Side-chain replacements in a minibinder against an EthD domain-containing protein

The starting design is a 77-residue minibinder that lays its first and third helices against a mostly helical surface of an EthD domain-containing protein from Agaricomycetes.

Target sequence, possibly one domain of the protein: MAIRVTLLLKRKPGMTRAQFNEYWGTHHARIFTGLKAVRANLVRYNQFHILPEESNCLANVGWRAAPYDGAADFFVEKLEDLLSLFGGEEYQKAAVPDEVQFLDRGSVEVLVGRDQVKYSKETP

Starting binder sequence: RRLSSFEFTHSSFGFALRLAQQPGFDARLRRRFMRAFRELAQEYVEEGEITEELLPLLERQLERIFEEVAAERRRER

Predicted starting complex, target first:
């Protein structure tokens, strides 16, 4: 149904993981979700905060941990909705300058897909 | 270093917005911008960093930016 666009993120050089998580998860999230264009264009917005200790545990036993600090998930009805958000004045004036404060924008990579829930543990 | 496809698209949106808001902006400048954008974007397409299907969507969004700014200027008279 909804398309998920995931941006794989690395923190700005010089930030600690804790600083990145706090800034992105509170300050940036407040700015971003406060935009009217977000409510107009996104079905859902989710932040995936990568857990360094847990990632290291798996890496120590030979699993290859991907070199990112987080992932931003944008759920849209169609890709054009995301482009309207990113190309809109609200995002460009409010979100882009804030991204410079915490994000290595040159390292961003993208995944585009749909979630297919095959199992979910849920009790009434 | 050349901008990533993410930086290129986001910067193109921002630049188009600022360009369209300039007092001297006109159809000639719009066409020049779109030509330059298409030429640069084609390099990303050829390298596989922007799909052929994404390019017309980016162009449409850039045109919407120009149209929206023009509409705003008409309302501010």
């Amino acid at each position: 149904m909804a398309i998920r666009v995931t941006l794989l993120l690395k923190r700005k050089p010089g930030m600690t993981r804790a600083q990145f998580n706090e800034y992105w998860g509170t300050h940036h999230a407040r700015i971003f979700t406060g935009l009217k264009a977000v409510r107009a264009n996104l079905v859902r917005y989710n932040q995936f905060h990568i857990l360094p200790e847990e990632s290291n545990c798996l890496a120590n036993v030979g699993w290859r941990a991907a070199p990112y600090d987080g992932a931003a998930d944008f759920f849209v009805e169609k890709l054009e909705d995301l482009l309207s958000l990113f190309g809109g004045e609200e995002y460009q004036k409010a979100a882009v300058p804030d991204e410079v404060q915490f994000l290595d924008r040159g390292s961003v990579e993208v995944l585009v897909g749909r979630d297919q829930v095959k199992y979910s543990k849920e009790t009434p | 270093r050349r901008l990533s496809s993410f930086e290129f698209t986001h910067s193109s949106f921002g630049f188009a917005l600022r360009l369209a808001q300039q007092p001297g902006f006109d159809a000639r400048l719009r066409r020049r911008f779109m030509r330059a954008f298409r030429e640069l974007a084609q390099e990303y397409v050829e390298e596989g960093e922007i799909t052929e299907e994404l390019l017309p969507l980016l162009e449409r969004q850039l045109e919407r930016i120009f149209e929206e700014v023009a509409a705003e200027r008409r309302r501010e008279r």

Along binder helix 1, F6 and E7 meet target L7, R105, G106 and V108, while H10, F13, G14, L17 and Q21 follow the target stretch from F86 to Q92. Helix 3 sets L57, L58, Q61 and I65 against the stretch from L79 to G87. All structures and changes in binding described here come from computation, and none has been checked by experiment. Each step makes its replacements in the best design so far, and replaced residues always belong to the binder.

1. L57P replaces a helix 3 leucine that rests on target L79 and E80. The variant is predicted to bind more weakly and is set aside. It cannot be placed reliably on the target, but proline probably both disturbs the helix and removes a nonpolar contact.

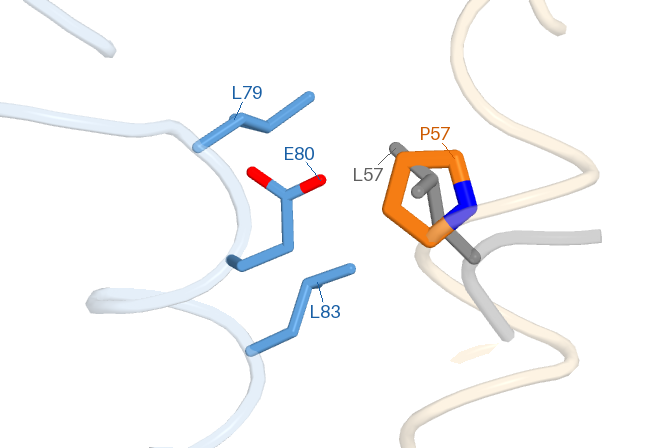
L57P beside target L79, E80 and L83, with the old side chain in gray, the new one in orange and target residues in blue. In every panel, a dashed line is a polar contact in that particular model; a bond that most other predictions lack is treated as absent in the text.

2. F6Q, E7T and L17Y alter helix 1, where F6 touches target L7 and V108, E7 meets target R105 and hydrogen-bonds to the G106 backbone, and L17 lies on target E89 and Q92. Predicted binding is far weaker, so the starting design stays. No dependable pose emerges. Taking an aromatic ring off a nonpolar patch is a plausible cost, though the three effects cannot be separated.

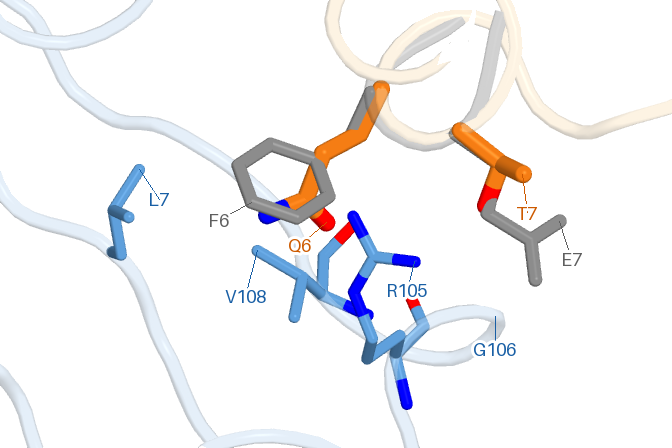
F6Q and E7T, with the variant laid onto the earlier design's pose, near target L7, R105, G106 and V108.

3. F6Y adds a hydroxyl to the ring that sits on target L7 and V108. This variant is predicted to bind more tightly and becomes the best design so far. Y6 keeps both contacts and forms a hydrogen bond to target E99. Nearby, binder S4 reaches target G106, and H10 gains contact with target V96 and a hydrogen bond to Q92. Tyrosine seems to suit a nonpolar patch with a carboxylate at its edge.

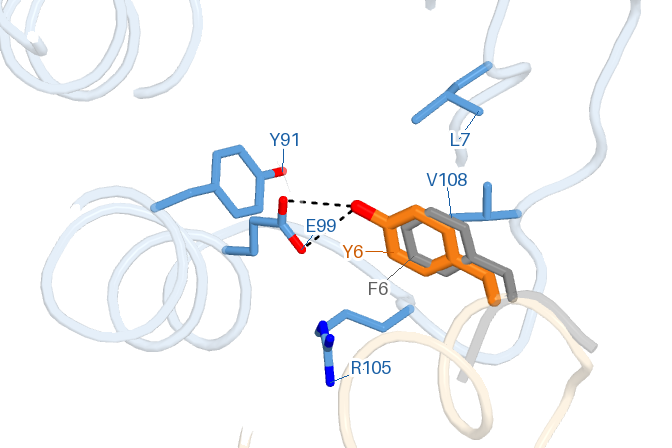
F6Y among target L7, Y91, E99, R105 and V108.

4. H10F, L17T and Q61N are made together. H10 lies against target F86, Y91 and V96 and hydrogen-bonds to Q92, L17 also touches Q92, and Q61 rests on target L83. Predicted binding is much weaker, and the variant is dropped. Its placement is uncertain, but phenylalanine cannot supply histidine's hydrogen bond, and the other two side chains may be too short.

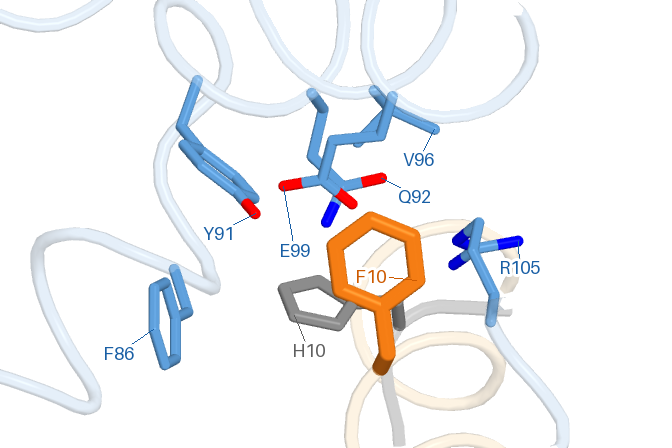
H10F with target F86, Y91, Q92, V96, E99 and R105.

5. Y6H exchanges the tyrosine that spans target L7, V108 and E99 for a smaller ring. The result is predicted to bind far more weakly, and Y6 is retained. H6 touches only V108, while H10 loses target V96 and trades its hydrogen bond to Q92 for one involving backbone. L17 also leaves Q92. Histidine is probably too short and polar to fill this site, with effects that spread along the helix.

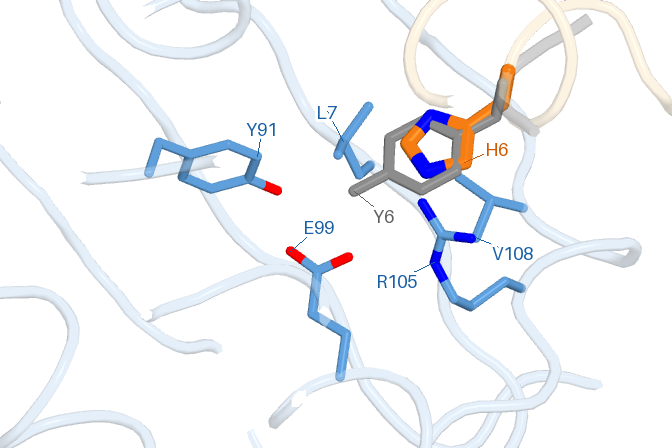
Y6H among target L7, Y91, E99, R105 and V108.

6. L17H, R64K and E67D change a leucine on target Q92, an arginine hydrogen-bonded to target S84, and a glutamate with no lasting target contact. Predicted binding is stronger, and all three are carried forward. H17 lies against target E89 and Q92 and hydrogen-bonds to the G87 backbone. K64 keeps the S84 bond, D67 stays free, and binder Q61 gains contact with G87. The new histidine bond is the likeliest contributor, although it is not tested alone.

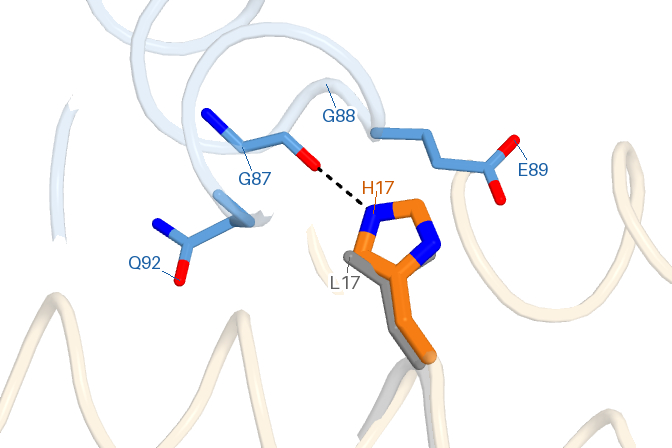
L17H beside target G87, G88, E89 and Q92.

7. H10F, F13R and L57M replace the histidine bonded to target Q92, the ring covering target F86, G87 and Q92, and a leucine on target E80. The variant is predicted to bind much more weakly and is discarded. No reliable complex is obtained. Losing the hydrogen bond and bringing a charge against F86 could both be costly.

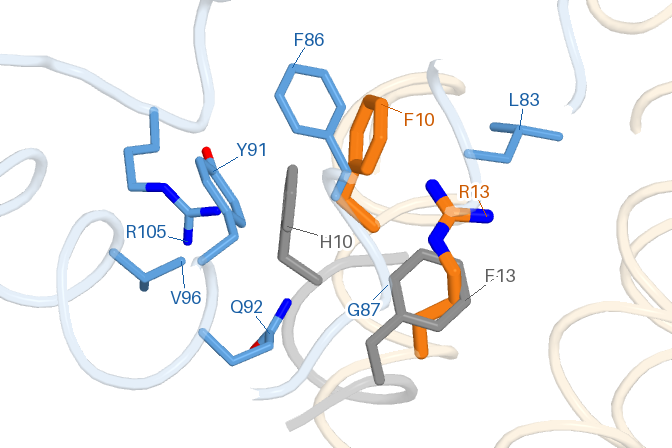
H10F and F13R with target L83, F86, G87, Y91, Q92, V96 and R105.

8. H10L and F13S replace the two rings that share target F86, and L54D changes a leucine that only grazes target L83. Predicted binding is far weaker, and none is kept. The pose is unresolved, but the likely result is less packing around F86 and no side-chain bond from position 10 to target Q92.

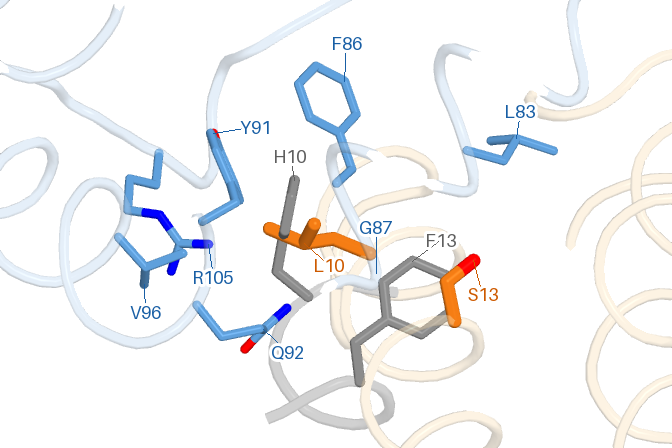
H10L and F13S with target L83, F86, G87, Y91, Q92, V96 and R105.

9. Y6H, L58E and Q61Y involve both contacting helices. Y6 lies on target L7 and V108 and bonds to E99, L58 touches target L83, and Q61 touches L83 and G87. This combination is predicted to bind far more weakly and is rejected. It has no trustworthy pose. Y6H alone carries a large penalty in step 5, so little can be concluded about the other two.

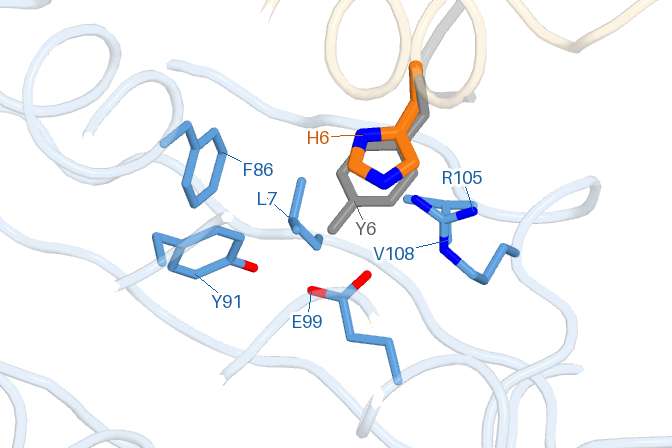
Y6H, with the variant laid onto the earlier design's pose, near target L7, F86, Y91, E99, R105 and V108.

10. H17M, L58W and I65L replace the histidine bonded to the target G87 backbone, the leucine on target L83, and an isoleucine lying over G87. Predicted binding is much weaker, leaving the best design so far unchanged. New contacts cannot be assigned. Methionine would give up the histidine's bond, and tryptophan may be too bulky beside L83.

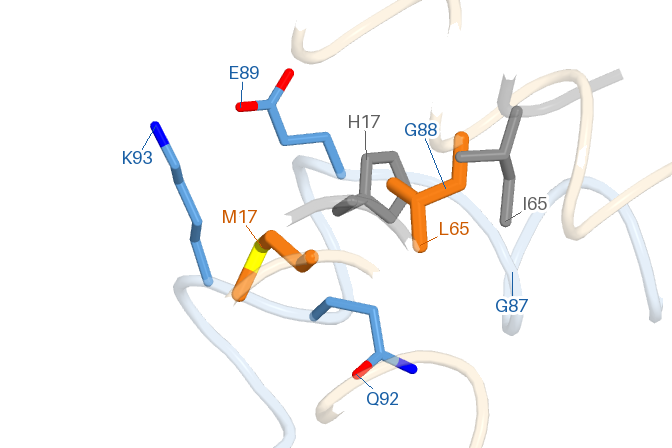
H17M and I65L near target G87, G88, E89, Q92 and K93.

11. T9I, S11A and A70V change three residues that make no steady contact with the target. The variant is predicted to bind more tightly and becomes the best design so far. The new side chains make none either, so contacts do not explain the gain. One possibility is a steadier helix 1, since isoleucine and alanine generally suit helices better than threonine and serine.

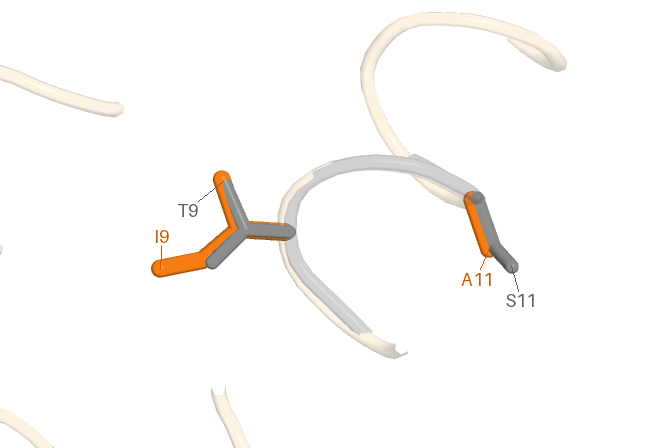
T9I and S11A, with no target residue close enough to be drawn.

12. G14K, L54M and Q61Y alter a glycine whose backbone hydrogen-bonds to target Q92, a leucine that brushes target L79 and L83, and the glutamine on L83 and G87. Predicted binding is far weaker, and the set is dropped. The binder finds no well-defined position, perhaps because larger side chains at 14 or 61 crowd the target.

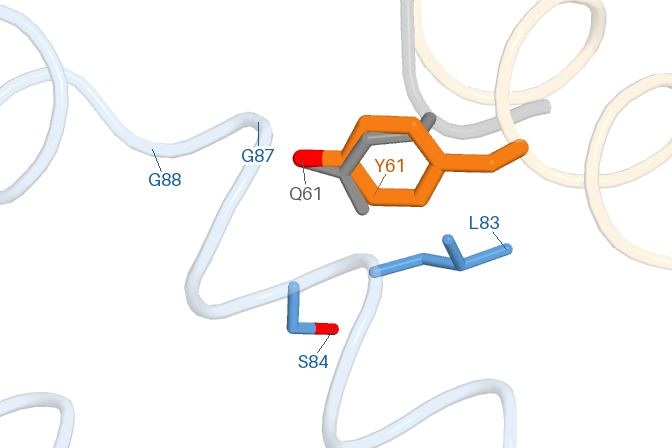
Q61Y beside target L83, S84, G87 and G88.

13. R1F, H10F and I65K replace a terminal arginine that skims target G106, the histidine among target F86, Y91, Q92 and V96, and the isoleucine on target G87. The variant is predicted to bind much more weakly and is not kept. As in the earlier H10F combinations, its pose is uncertain. The recurrence points toward H10F without isolating it.

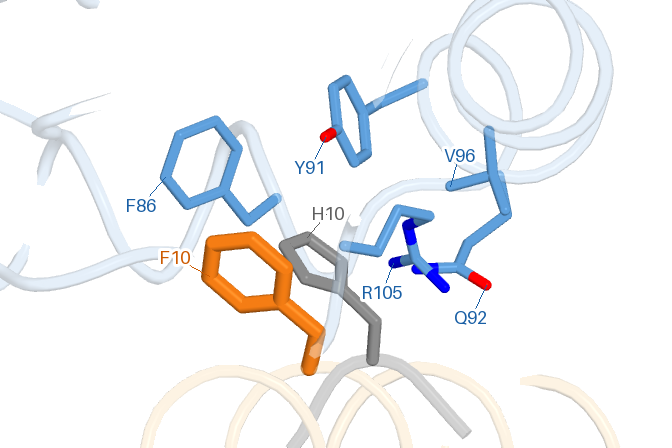
H10F with target F86, Y91, Q92, V96 and R105.

14. A11E, H17R and Q61E introduce three charges. A11 has no steady partner, H17 contacts target G87, E89 and Q92, and Q61 lies on target L83 and G87. Predicted binding is weaker, so the step 11 design stands. E11 forms a salt bridge with target R105, E61 keeps the glutamine's contacts, and R17 keeps G87 and E89 but leaves Q92. Binder F13 also leaves Q92, and H10 loses both its Q92 bond and target V96. These losses appear to outweigh the salt bridge.

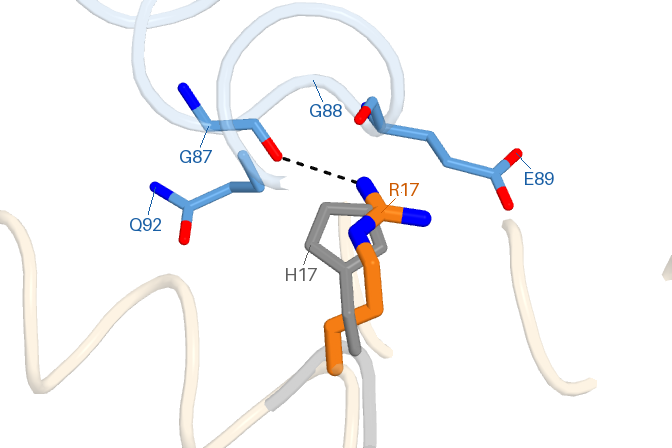
H17R beside target G87, G88, E89 and Q92.

15. E7V, Q61I and E72P replace a glutamate on target R105 and G106, the glutamine on target L83 and G87, and a glutamate near the like-charged target E89. This variant is predicted to bind more weakly and is set aside. V7 holds only R105, I61 touches target L83 and S84, and P72 has no steady contact. Binder L57 shifts from target E80 to L83, R60 reaches E80, and Q21 bonds to E89, but K64 loses its S84 bond. The lost contacts, or a proline in helix 3, may cost more than removing the repulsion gains.

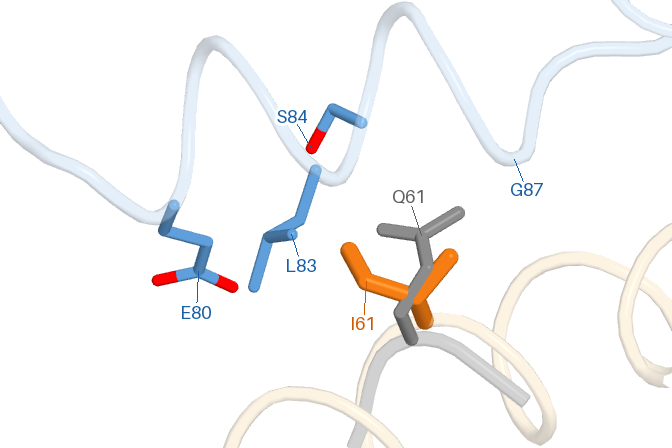
Q61I with target E80, L83, S84 and G87.

16. H10N, L57I and E72L change the histidine bonded to target Q92, the leucine on target L79 and E80, and the glutamate near target E89. Predicted binding is far weaker, and the variant is discarded. N10 only brushes target F86, Y91, Q92, V96 and R105. I57 touches target E80 and L83, L72 has no steady partner, and binder Y6 gains a hydrogen bond to Y91. The loose fit of asparagine suggests that polarity alone is insufficient at position 10.

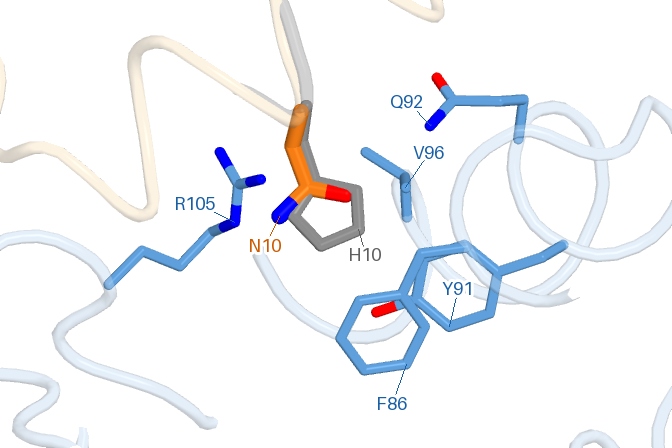
H10N with target F86, Y91, Q92, V96 and R105.

17. F13E, G14N and L54V replace the ring over target F86, G87 and Q92, the glycine bonded to Q92, and the leucine at the edge of target L79 and L83. The result is predicted to bind much more weakly and is dropped. No pose can be trusted. A carboxylate is probably a poor partner for F86, and asparagine may obstruct the approach to Q92.

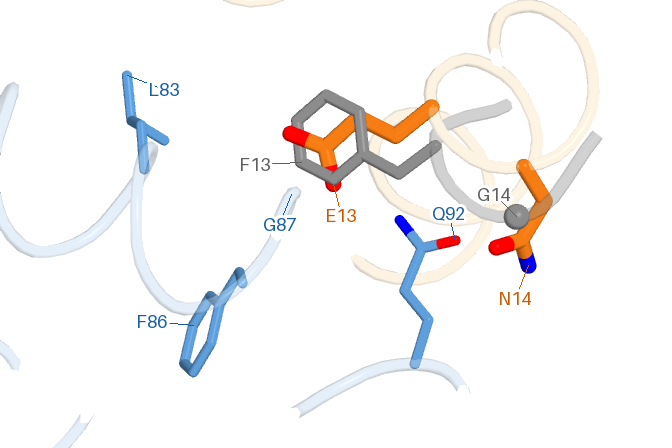
F13E and G14N near target L83, F86, G87 and Q92.

18. H10V, F13Y and G14H alter three residues that all contact target Q92, the first two also lying on F86. Predicted binding is far weaker, and none is adopted. V10 makes only glancing contact with target Q92, V96 and R105, Y13 keeps target F86 and G87 but not Q92, and H14 scarcely reaches Q92. Binder Y6 gains a bond to target Y91, while H17 loses Q92 and K64 loses its bond to target S84. The likely cause is the breakup of the cluster around Q92.

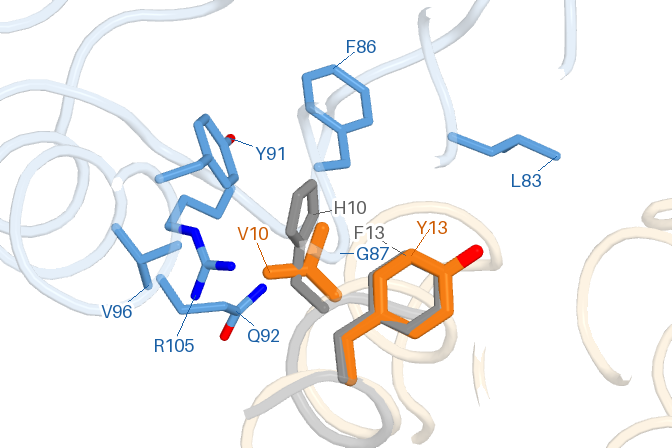
H10V and F13Y with target L83, F86, G87, Y91, Q92, V96 and R105.

The best design overall comes from step 11. It carries F6Y, T9I, S11A, L17H, R64K, E67D and A70V, has a confidently modelled interface, and is predicted to bind far more tightly than the starting design.

Final binder sequence: RRLSSYEFIHASFGFAHRLAQQPGFDARLRRRFMRAFRELAQEYVEEGEITEELLPLLERQLEKIFDEVVAERRRER

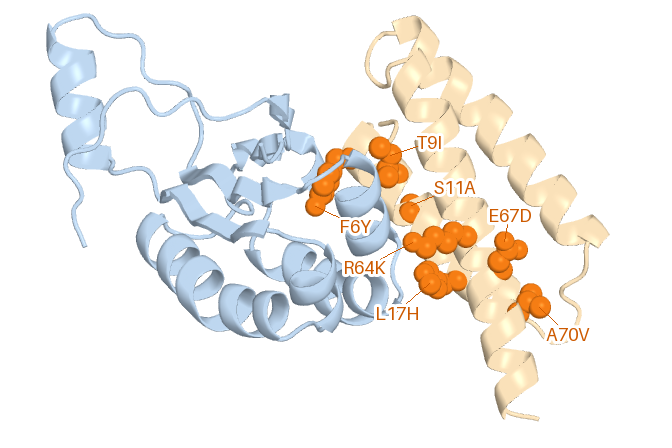
The final complex, with the target in pale blue, the binder in pale orange and side chains that differ from the start as orange spheres.

Against this target, the predictions favor an interface carried mainly by binder helix 1. The clearest preference is at position 6, where single replacements rank tyrosine above phenylalanine and well above histidine, apparently because it covers target L7 and V108 while bonding to E99. The predictions also favor a cluster around target Q92: histidine at 10 for packing and a hydrogen bond, phenylalanine at 13 over target F86, glycine at 14 for close approach, and histidine at 17 to reach the target G87 backbone. These preferences are less certain because they rest on combined replacements.

On helix 3, the favored design has aliphatic side chains at 57, 58 and 65, glutamine at 61 on target L83 and G87, and a hydrogen-bond donor at 64 for target S84. Away from the interface, I9, A11 and V70 are favored as a group. The predictions argue against proline in the contacting part of helix 3, smaller or charged substitutes for the rings at 6, 10 and 13, and bulky side chains at 14. They also disfavor gaining a salt bridge or relieving a repulsion at the expense of established contacts.